Q: The target is a MafI family immunity protein from Enterobacterales, or possibly one domain of it: MFAERIISFGRKLNGKLDQGLLDGALDYIKFNEEPLALEILCDHICEYDINVSQAEYDEVIELAKDMGFDINDAPYKHMKDLVI

The starting antibody Fv, numbered sequentially along each chain, is: VH: QVQLVQSGAEVKKPGASVKVSCKASGYTFTSQGIHWVRQAPGQGLEWMGTIYTKRGSANYAQKFQGRVSMTRDTSTSTVYMELSSLRYEDTAVYYCARQGGPGDDEPHRGFELTFAYWGQGTLVTVSS VL: QSVLTQPASVSGSPGQSITISCTGTSSNIGRFHLISWYQQHPGKAPKLMIYEVSKRPSGVSSRFSGSKSGNTASLTISGLQAEDEADYYCFSFVRSSKRVFGGGTKLTVL

Structure prediction before any mutation:
């Protein structure tokens, strides 16, 4: 189950990402759409230029890999440029 | 009022390039991504890619990878789509479209993943 | 590759209800919570009619409604009017932050 890991990552974006966008992305977990939830969340991170720590970046990239995403594709490929 | 105003029609020869512009107004230019969608005569809509207007990076449909370049100029609130090595089948109307976002009057989940506002379209004709 | 499949055409008489279907494939498109619908009149840009399956943006008539069942989303137009004659496209966000349109459906009002 990836739900808890996605939620835990999402909480670290409180105060950084618009709350409506954050809650909207996480809502897809309720529809058993965990891959969609992560993909939308990361798309929002890239779209709204949300800076992440190295630890947050490492966490979400490992989560994406574990879920079977190709981290060389968008949105994940753009996220390393957002590491502060 | 959100507006997207595109450059005028173009006629090009096979092998040339075309660069279509889309000037945005009525909102903060860097707050939303802009997409390019084309439509060949009598055909359906085809998504070409997204430009993230704040960062200037782009995400292209695989079909166009290597031939398309999307850029933006924040000082003029303008995005550009350049398609190179033009072929006869690239004859189409090219639209820019802005995705929805939290600053719009439609505050519900999912709106940000749609094309809320569209340019008027730019006809590109590829002929010899 | 994921494809959103629509019938090529549908027709109806004024005052009737019609339904346009949009079917995703089973394993890599099932974003039925993200399905949106666009109306396009000849020579005009598309207009968003429905998003997230069933939500209507402000200014869109309540005659337009959306629903889903299994792998199929549906756009229903009730009280069909001559101005509803247009092309209709379903659309979704898909993997790798990409977007895809269905093939389009021409609605004719007879």
């Amino acid at each position: 189950m990836f739900a808890e890991r996605i939620i835990s990552f999402g909480r670290k974006l409180n105060g950084k990402l618009d709350q409506g966008l954050l809650d909207g992305a996480l809502d897809y977990i309720k529809f058993n759409e965990e891959p969609l939830a992560l993909e939308i969340l990361c798309d929002h991170i890239c779209e709204y230029d949300i800076n992440v720590s190295q630890a947050e970046y490492d966490e979400v990239i490992e989560l994406a890999k574990d879920m079977g995403f190709d981290i060389n594709d968008a949105p994940y490929k753009h996220m390393k440029d957002l590491v502060i | 009022q959100v507006q997207l105003v595109q450059s005028g029609a173009e006629v090009k020869k096979p092998g040339a390039s075309v660069k279509v512009s889309c000037k945005a107004s009525g909102y903060t230019f860097t707050s939303q991504g802009i997409h390019w969608v084309r439509q060949a005569p009598g055909q359906g809509l085809e998504w070409m890619g997204t430009i993230y207007t704040k960062r200037g990076s782009a995400n292209y449909a695989q079909k166009f990878q290597g031939r398309v370049s999307m850029t933006r100029d924040t000082s003029t609130s303008t995005v550009y789509m350049e398609l190179s090595s033009l072929r006869y089948e690239d004859t189409a109307v090219y639209y820019c479209a802005r995705q929805g976002g939290p600053g719009d009057d439609e505050p519900h989940r999912g709106f940000e993943l749609t094309f809320a506002y569209w340019g008027q379209g730019t006809l590109v004709t590829v002929s010899s | 590759q994921s494809v959103l499949t629509q019938p090529a055409s549908v027709s109806g008489s004024p005052g009737q209800s019609i339904t346009i279907s949009c079917t995703g494939t089973s394993s890599n498109i099932g974003r039925f919570h993200l399905i949106s619908w666009y109306q396009q009149h000849p020579g005009k840009a598309p207009k968003l009619m429905i998003y997230e399956v069933s939500k209507r943006p402000s200014g869109v008539s309540s005659r337009f409604s959306g629903s889903k069942s299994g792998n199929t989303a549906s756009l229903t137009i009730s009280g069909l009017q001559a101005e509803d004659e247009a092309d209709y496209y379903c659309f979704s966000f898909v993997r790798s932050s990409k977007r895809v349109f269905g093939g389009g459906t021409k609605l004719t009002v007879l």

A: Every structure and binding outcome here is computed, and none has been measured.

Q: What does the first candidate, light K55R, do?

A: Predicted affinity is essentially unchanged. Neither lysine nor arginine at this CDR-L2 position makes steady contact with the target. The starting design remains the current lead.

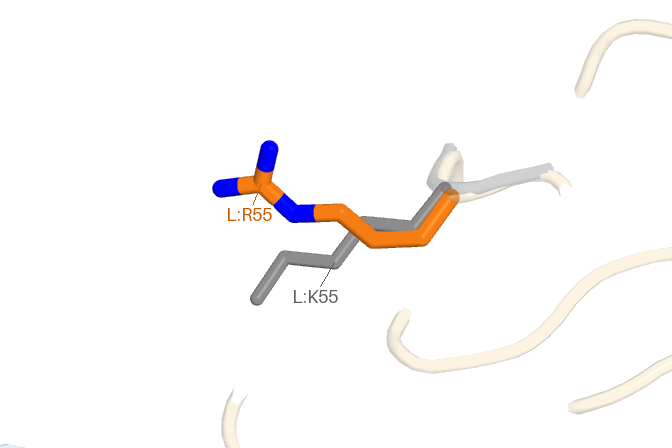
Light K55R has no target residue close enough to draw; close-ups show old side chains in gray, new ones in orange and target residues in blue. These views use one predicted model apiece and draw its polar contacts as dashes; some don't hold up in repeat predictions, and the text doesn't count them.

Q: And heavy N59E, in CDR-H2?

A: The predicted effect is negative, so it is dropped. Both side chains rest against target A74, but losses elsewhere include the hydrogen bond from heavy Q32 to target Y48. An added negative charge may suit this acidic surface poorly.

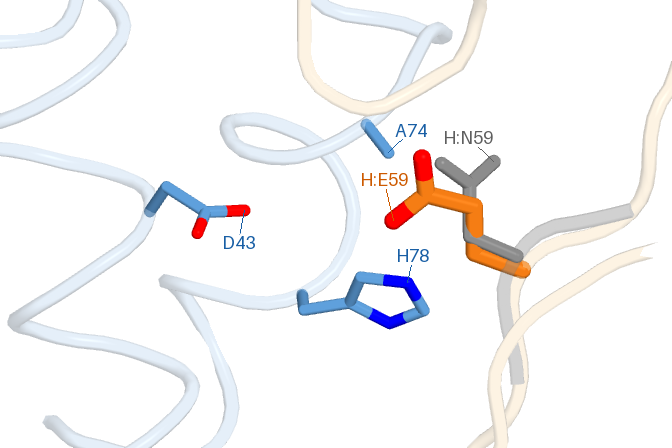
Heavy N59E with target D43, A74 and H78.

Q: What about light L34I with light P57L?

A: Predicted affinity increases, making this the current lead. In CDR-L1, isoleucine keeps leucine's packing against target Y28 and L36 but gives up I40, while heavy R109 gains contact with target F31. Light 57 has no steady contact before or after. A subtle change in fit is plausible, but neither mutation can be credited alone.

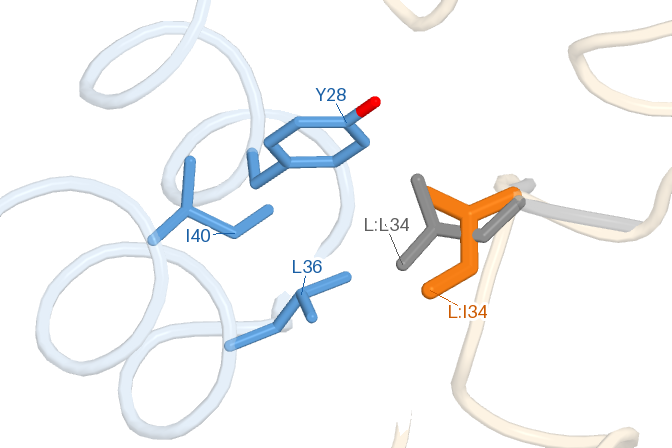
Light L34I with target Y28, L36 and I40.

Q: How does light E52Y fare?

A: It is predicted to impair binding and is discarded. The CDR-L2 glutamate packs against target Y28 and hydrogen-bonds to it, whereas tyrosine only grazes Y28 and F31. Heavy R109 also loses its packing on both rings, suggesting that the bulkier residue unsettles this patch.

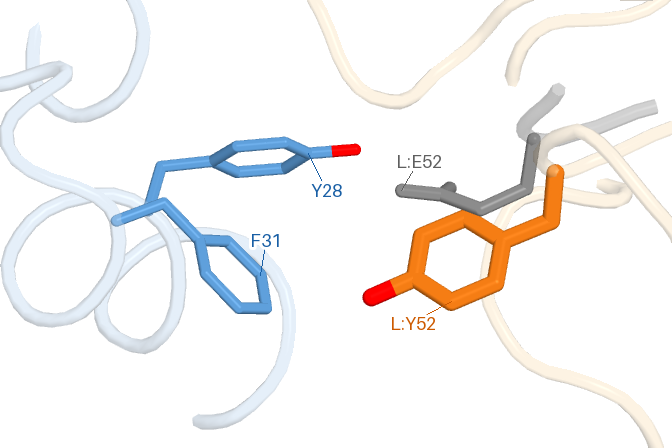
Light E52Y with target Y28 and F31.

Q: What happens with heavy H108G?

A: The predicted effect is neutral, and the current lead stays. Neither residue at this CDR-H3 position holds a steady target contact, so removing the ring seems to cost little.

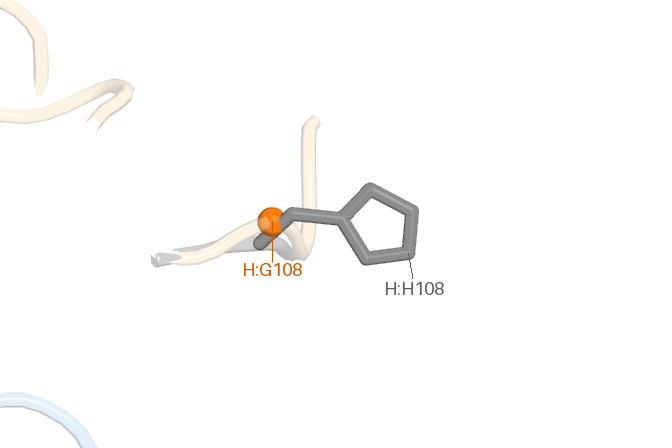
Heavy H108G, with no target residue near enough to draw.

Q: Next come heavy D105G, heavy E112D and light H33N together.

A: Predicted affinity is lower, and the set is dropped. Heavy 105 makes no steady contact either way. Heavy D112 stays against target L21 and trades packing on H44 for a hydrogen bond. In CDR-L1, H33 packs against target Y28 and F31, which asparagine merely brushes. That lost ring contact is a plausible cause, though it isn't isolated.

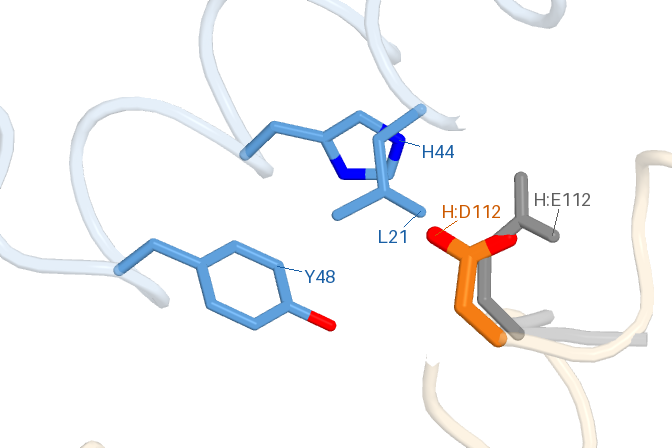
Heavy E112D with target L21, H44 and Y48.

Q: What does heavy R109G do?

A: Predicted affinity decreases, so arginine stays. It reaches from CDR-H3 across target G24, D27, Y28 and F31 and forms a salt bridge with D27. Glycine keeps none of this and may loosen the loop. New contact between heavy H108 and target G20 apparently doesn't compensate.

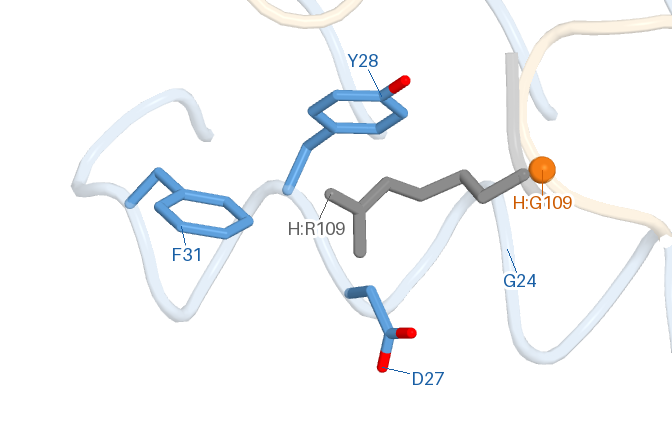
Heavy R109G with target G24, D27, Y28 and F31.

Q: And heavy Q99L, R109P and E112D, all in CDR-H3?

A: This combination is predicted to improve binding and becomes the current lead. L99 packs against target E47, which glutamine only skimmed. P109 retains contact with target G24 but loses the salt bridge. D112 keeps its packing on target L21 and H44 and adds a hydrogen bond to H44. Heavy G33 and H35 also gain hydrogen bonds to target E47.

Arginine is therefore dispensable in this setting. Proline may brace the loop as glycine cannot, but the individual contributions are unknown.

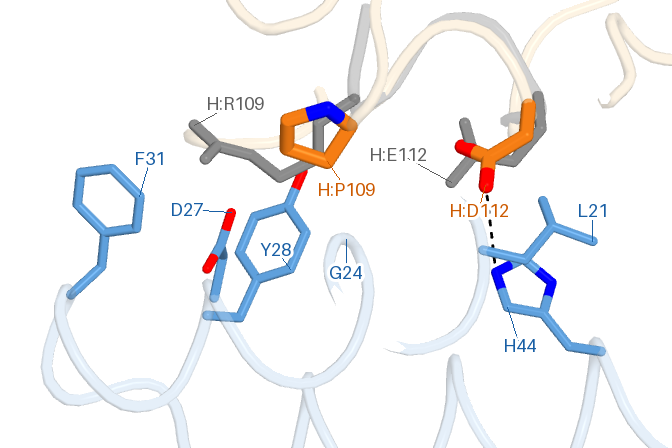
Heavy R109P and E112D with target L21, G24, D27, Y28, F31 and H44.

Q: What about light R95S, in CDR-L3?

A: The predicted effect is positive, and this candidate takes over as the current lead. Arginine hardly reaches target E39, despite their opposite charges, while serine sits against it. Light S96 shifts a hydrogen bond from target D73 to D43, light S97 loses its bond to D43, and heavy N59 gains one to target H78. The smaller residue probably lets the loop settle better.

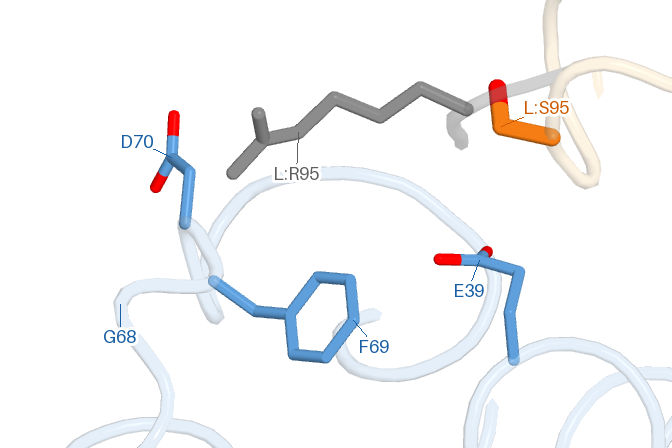
Light R95S with target E39, G68, F69 and D70.

Q: How do heavy H108N, light S95R and light R99N fare together?

A: Predicted affinity is far lower, and the candidate is discarded. No reliable pose emerges, so its contacts are unknown. In the current lead, heavy H108 touches target G20, light S95 touches E39, and light R99 forms a salt bridge with D43. Removing that charge pair while undoing the previous gain could explain the drop.

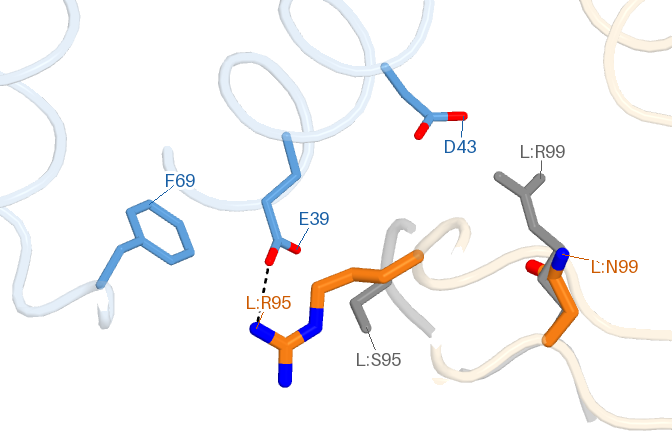
Light S95R and R99N with target E39, D43 and F69.

Q: And heavy S57K with light S97D?

A: Predicted affinity is about the same, so neither is kept. In CDR-H2, lysine forms a salt bridge with target D81, which serine scarcely touched. Light D97 packs against target A74 and bonds to its backbone, but replaces a hydrogen bond to D73 with a close approach of like charges. The gains and losses may cancel.

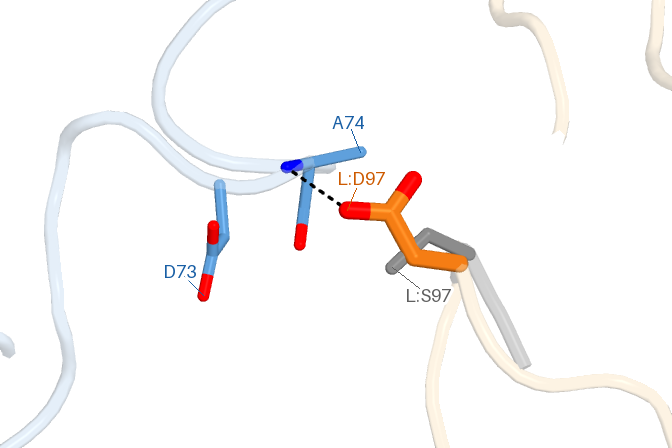
Light S97D with target D73 and A74.

Q: What does heavy Y52K do?

A: Predicted affinity decreases sharply, and tyrosine stays. Its ring in CDR-H2 lies against target C46, E47 and H78. Lysine gains a salt bridge with E47 but loses H78. Hydrogen bonds also disappear from heavy G33 and H35 to target E47, and from heavy R55 to the target C46 backbone. The ring seems to support a network that one charge pair cannot replace.

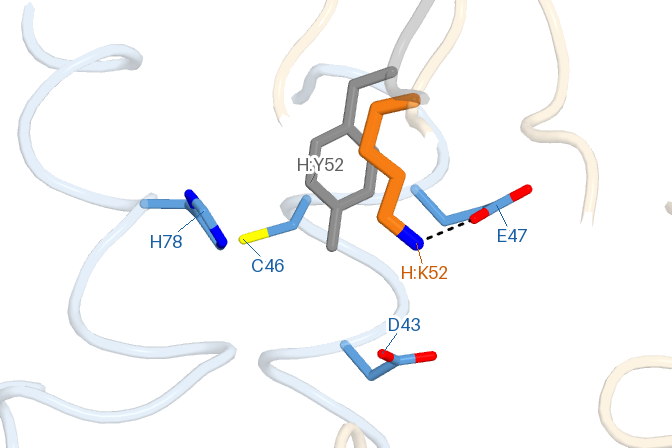
Heavy Y52K with target D43, C46, E47 and H78.

Q: What about heavy P102I with light S96R?

A: The predicted effect is strongly negative, so both are dropped. In CDR-H3, isoleucine keeps proline's contacts with target D18 and L21 but loses Y48. Light R96 spreads across target D43, C46, A74, P75 and H78, yet lacks serine's hydrogen bonds to E39 and D43. The heavy G33 and H35 bonds to target E47 vanish again. Altered loop shape or crowding could be responsible.

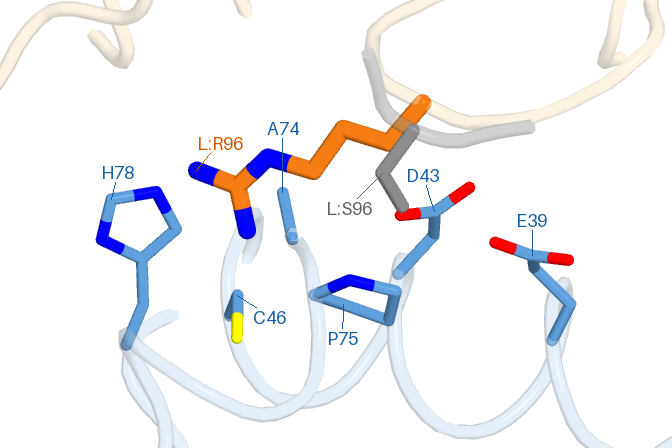
Light S96R with target E39, D43, C46, A74, P75 and H78.

Q: And light H33N with light S97T?

A: The pair is predicted to impair binding and is set aside. Asparagine loses target F31 and only grazes Y28. Threonine swaps the hydrogen bond to target D73 for packing on A74, and heavy N59 loses its bond to target H78. Both candidates containing H33N fall behind, which hints that the ring matters, though other mutations accompany it each time.

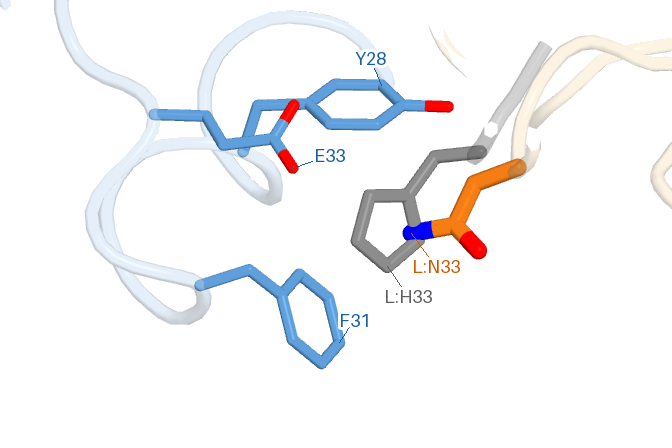
Light H33N with target Y28, F31 and E33.

Q: How about heavy Y52H, heavy G101E and light S95G?

A: Predicted affinity is lower, leaving the current lead in place. Heavy H52 hydrogen-bonds to target D49 and the C46 backbone but lacks tyrosine's packing. Heavy E101 loses glycine's faint contact with target Y48, and light G95 loosens the contact with E39. The heavy G33 and H35 bonds to target E47 are lost, as with Y52K, consistent with tyrosine supporting them.

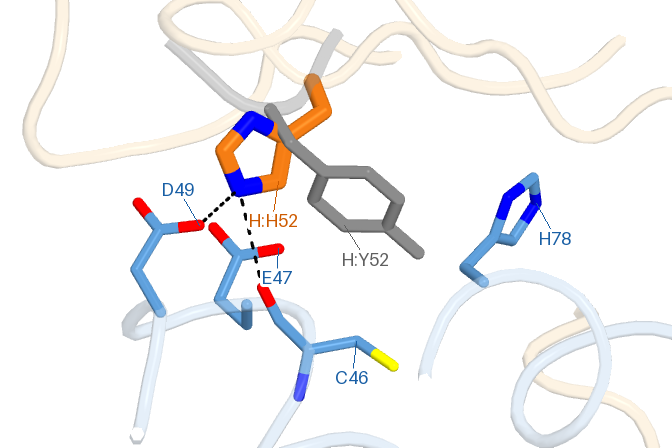
Heavy Y52H with target C46, E47, D49 and H78.

Q: Which design is best overall?

A: The one completed by light R95S, which also carries light L34I and P57L and heavy Q99L, R109P and E112D. Its modelled interface is confident, and its predicted affinity is far higher than the starting design's.

Its sequence is: VH: QVQLVQSGAEVKKPGASVKVSCKASGYTFTSQGIHWVRQAPGQGLEWMGTIYTKRGSANYAQKFQGRVSMTRDTSTSTVYMELSSLRYEDTAVYYCARLGGPGDDEPHPGFDLTFAYWGQGTLVTVSS VL: QSVLTQPASVSGSPGQSITISCTGTSSNIGRFHIISWYQQHPGKAPKLMIYEVSKRLSGVSSRFSGSKSGNTASLTISGLQAEDEADYYCFSFVSSSKRVFGGGTKLTVL

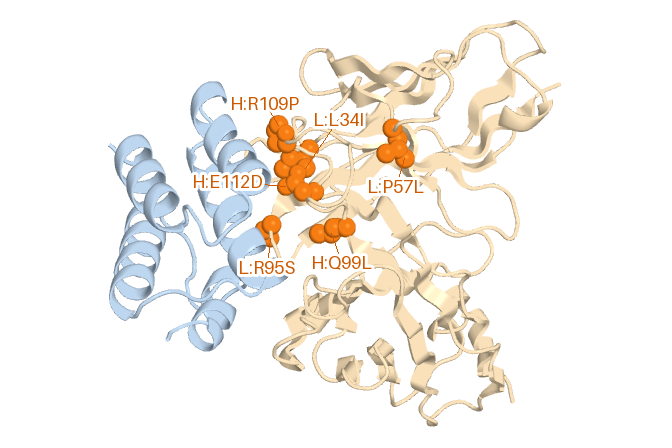
The final complex, with the target in pale blue, the binder in pale orange and side chains that differ from the start as orange spheres.

Q: What does this target want from a binder?

A: Around target E47 and Y48, the predictions favor tyrosine at heavy 52, packing from heavy L99 and P102, and hydrogen bonds from heavy Q32, G33 and H35. Target Y28, F31, L36 and I40 take rings and nonpolar side chains, supplied by light H33, I34 and F93 and heavy P109 and L113, while target H44 pairs with heavy D112.

The modelled salt bridges call for positive charge in specific places: heavy R55 at target D49 and D81, and light R99 at target D43. Small polar residues are favored at light 95 to 97.

The predictions argue against trading heavy Y52 for lysine, adding an acid at heavy 59, putting tyrosine at light 52 or stripping heavy 109 to glycine. Although the target is acidic, extra positive charge appears less useful than preserving close packing and hydrogen bonds.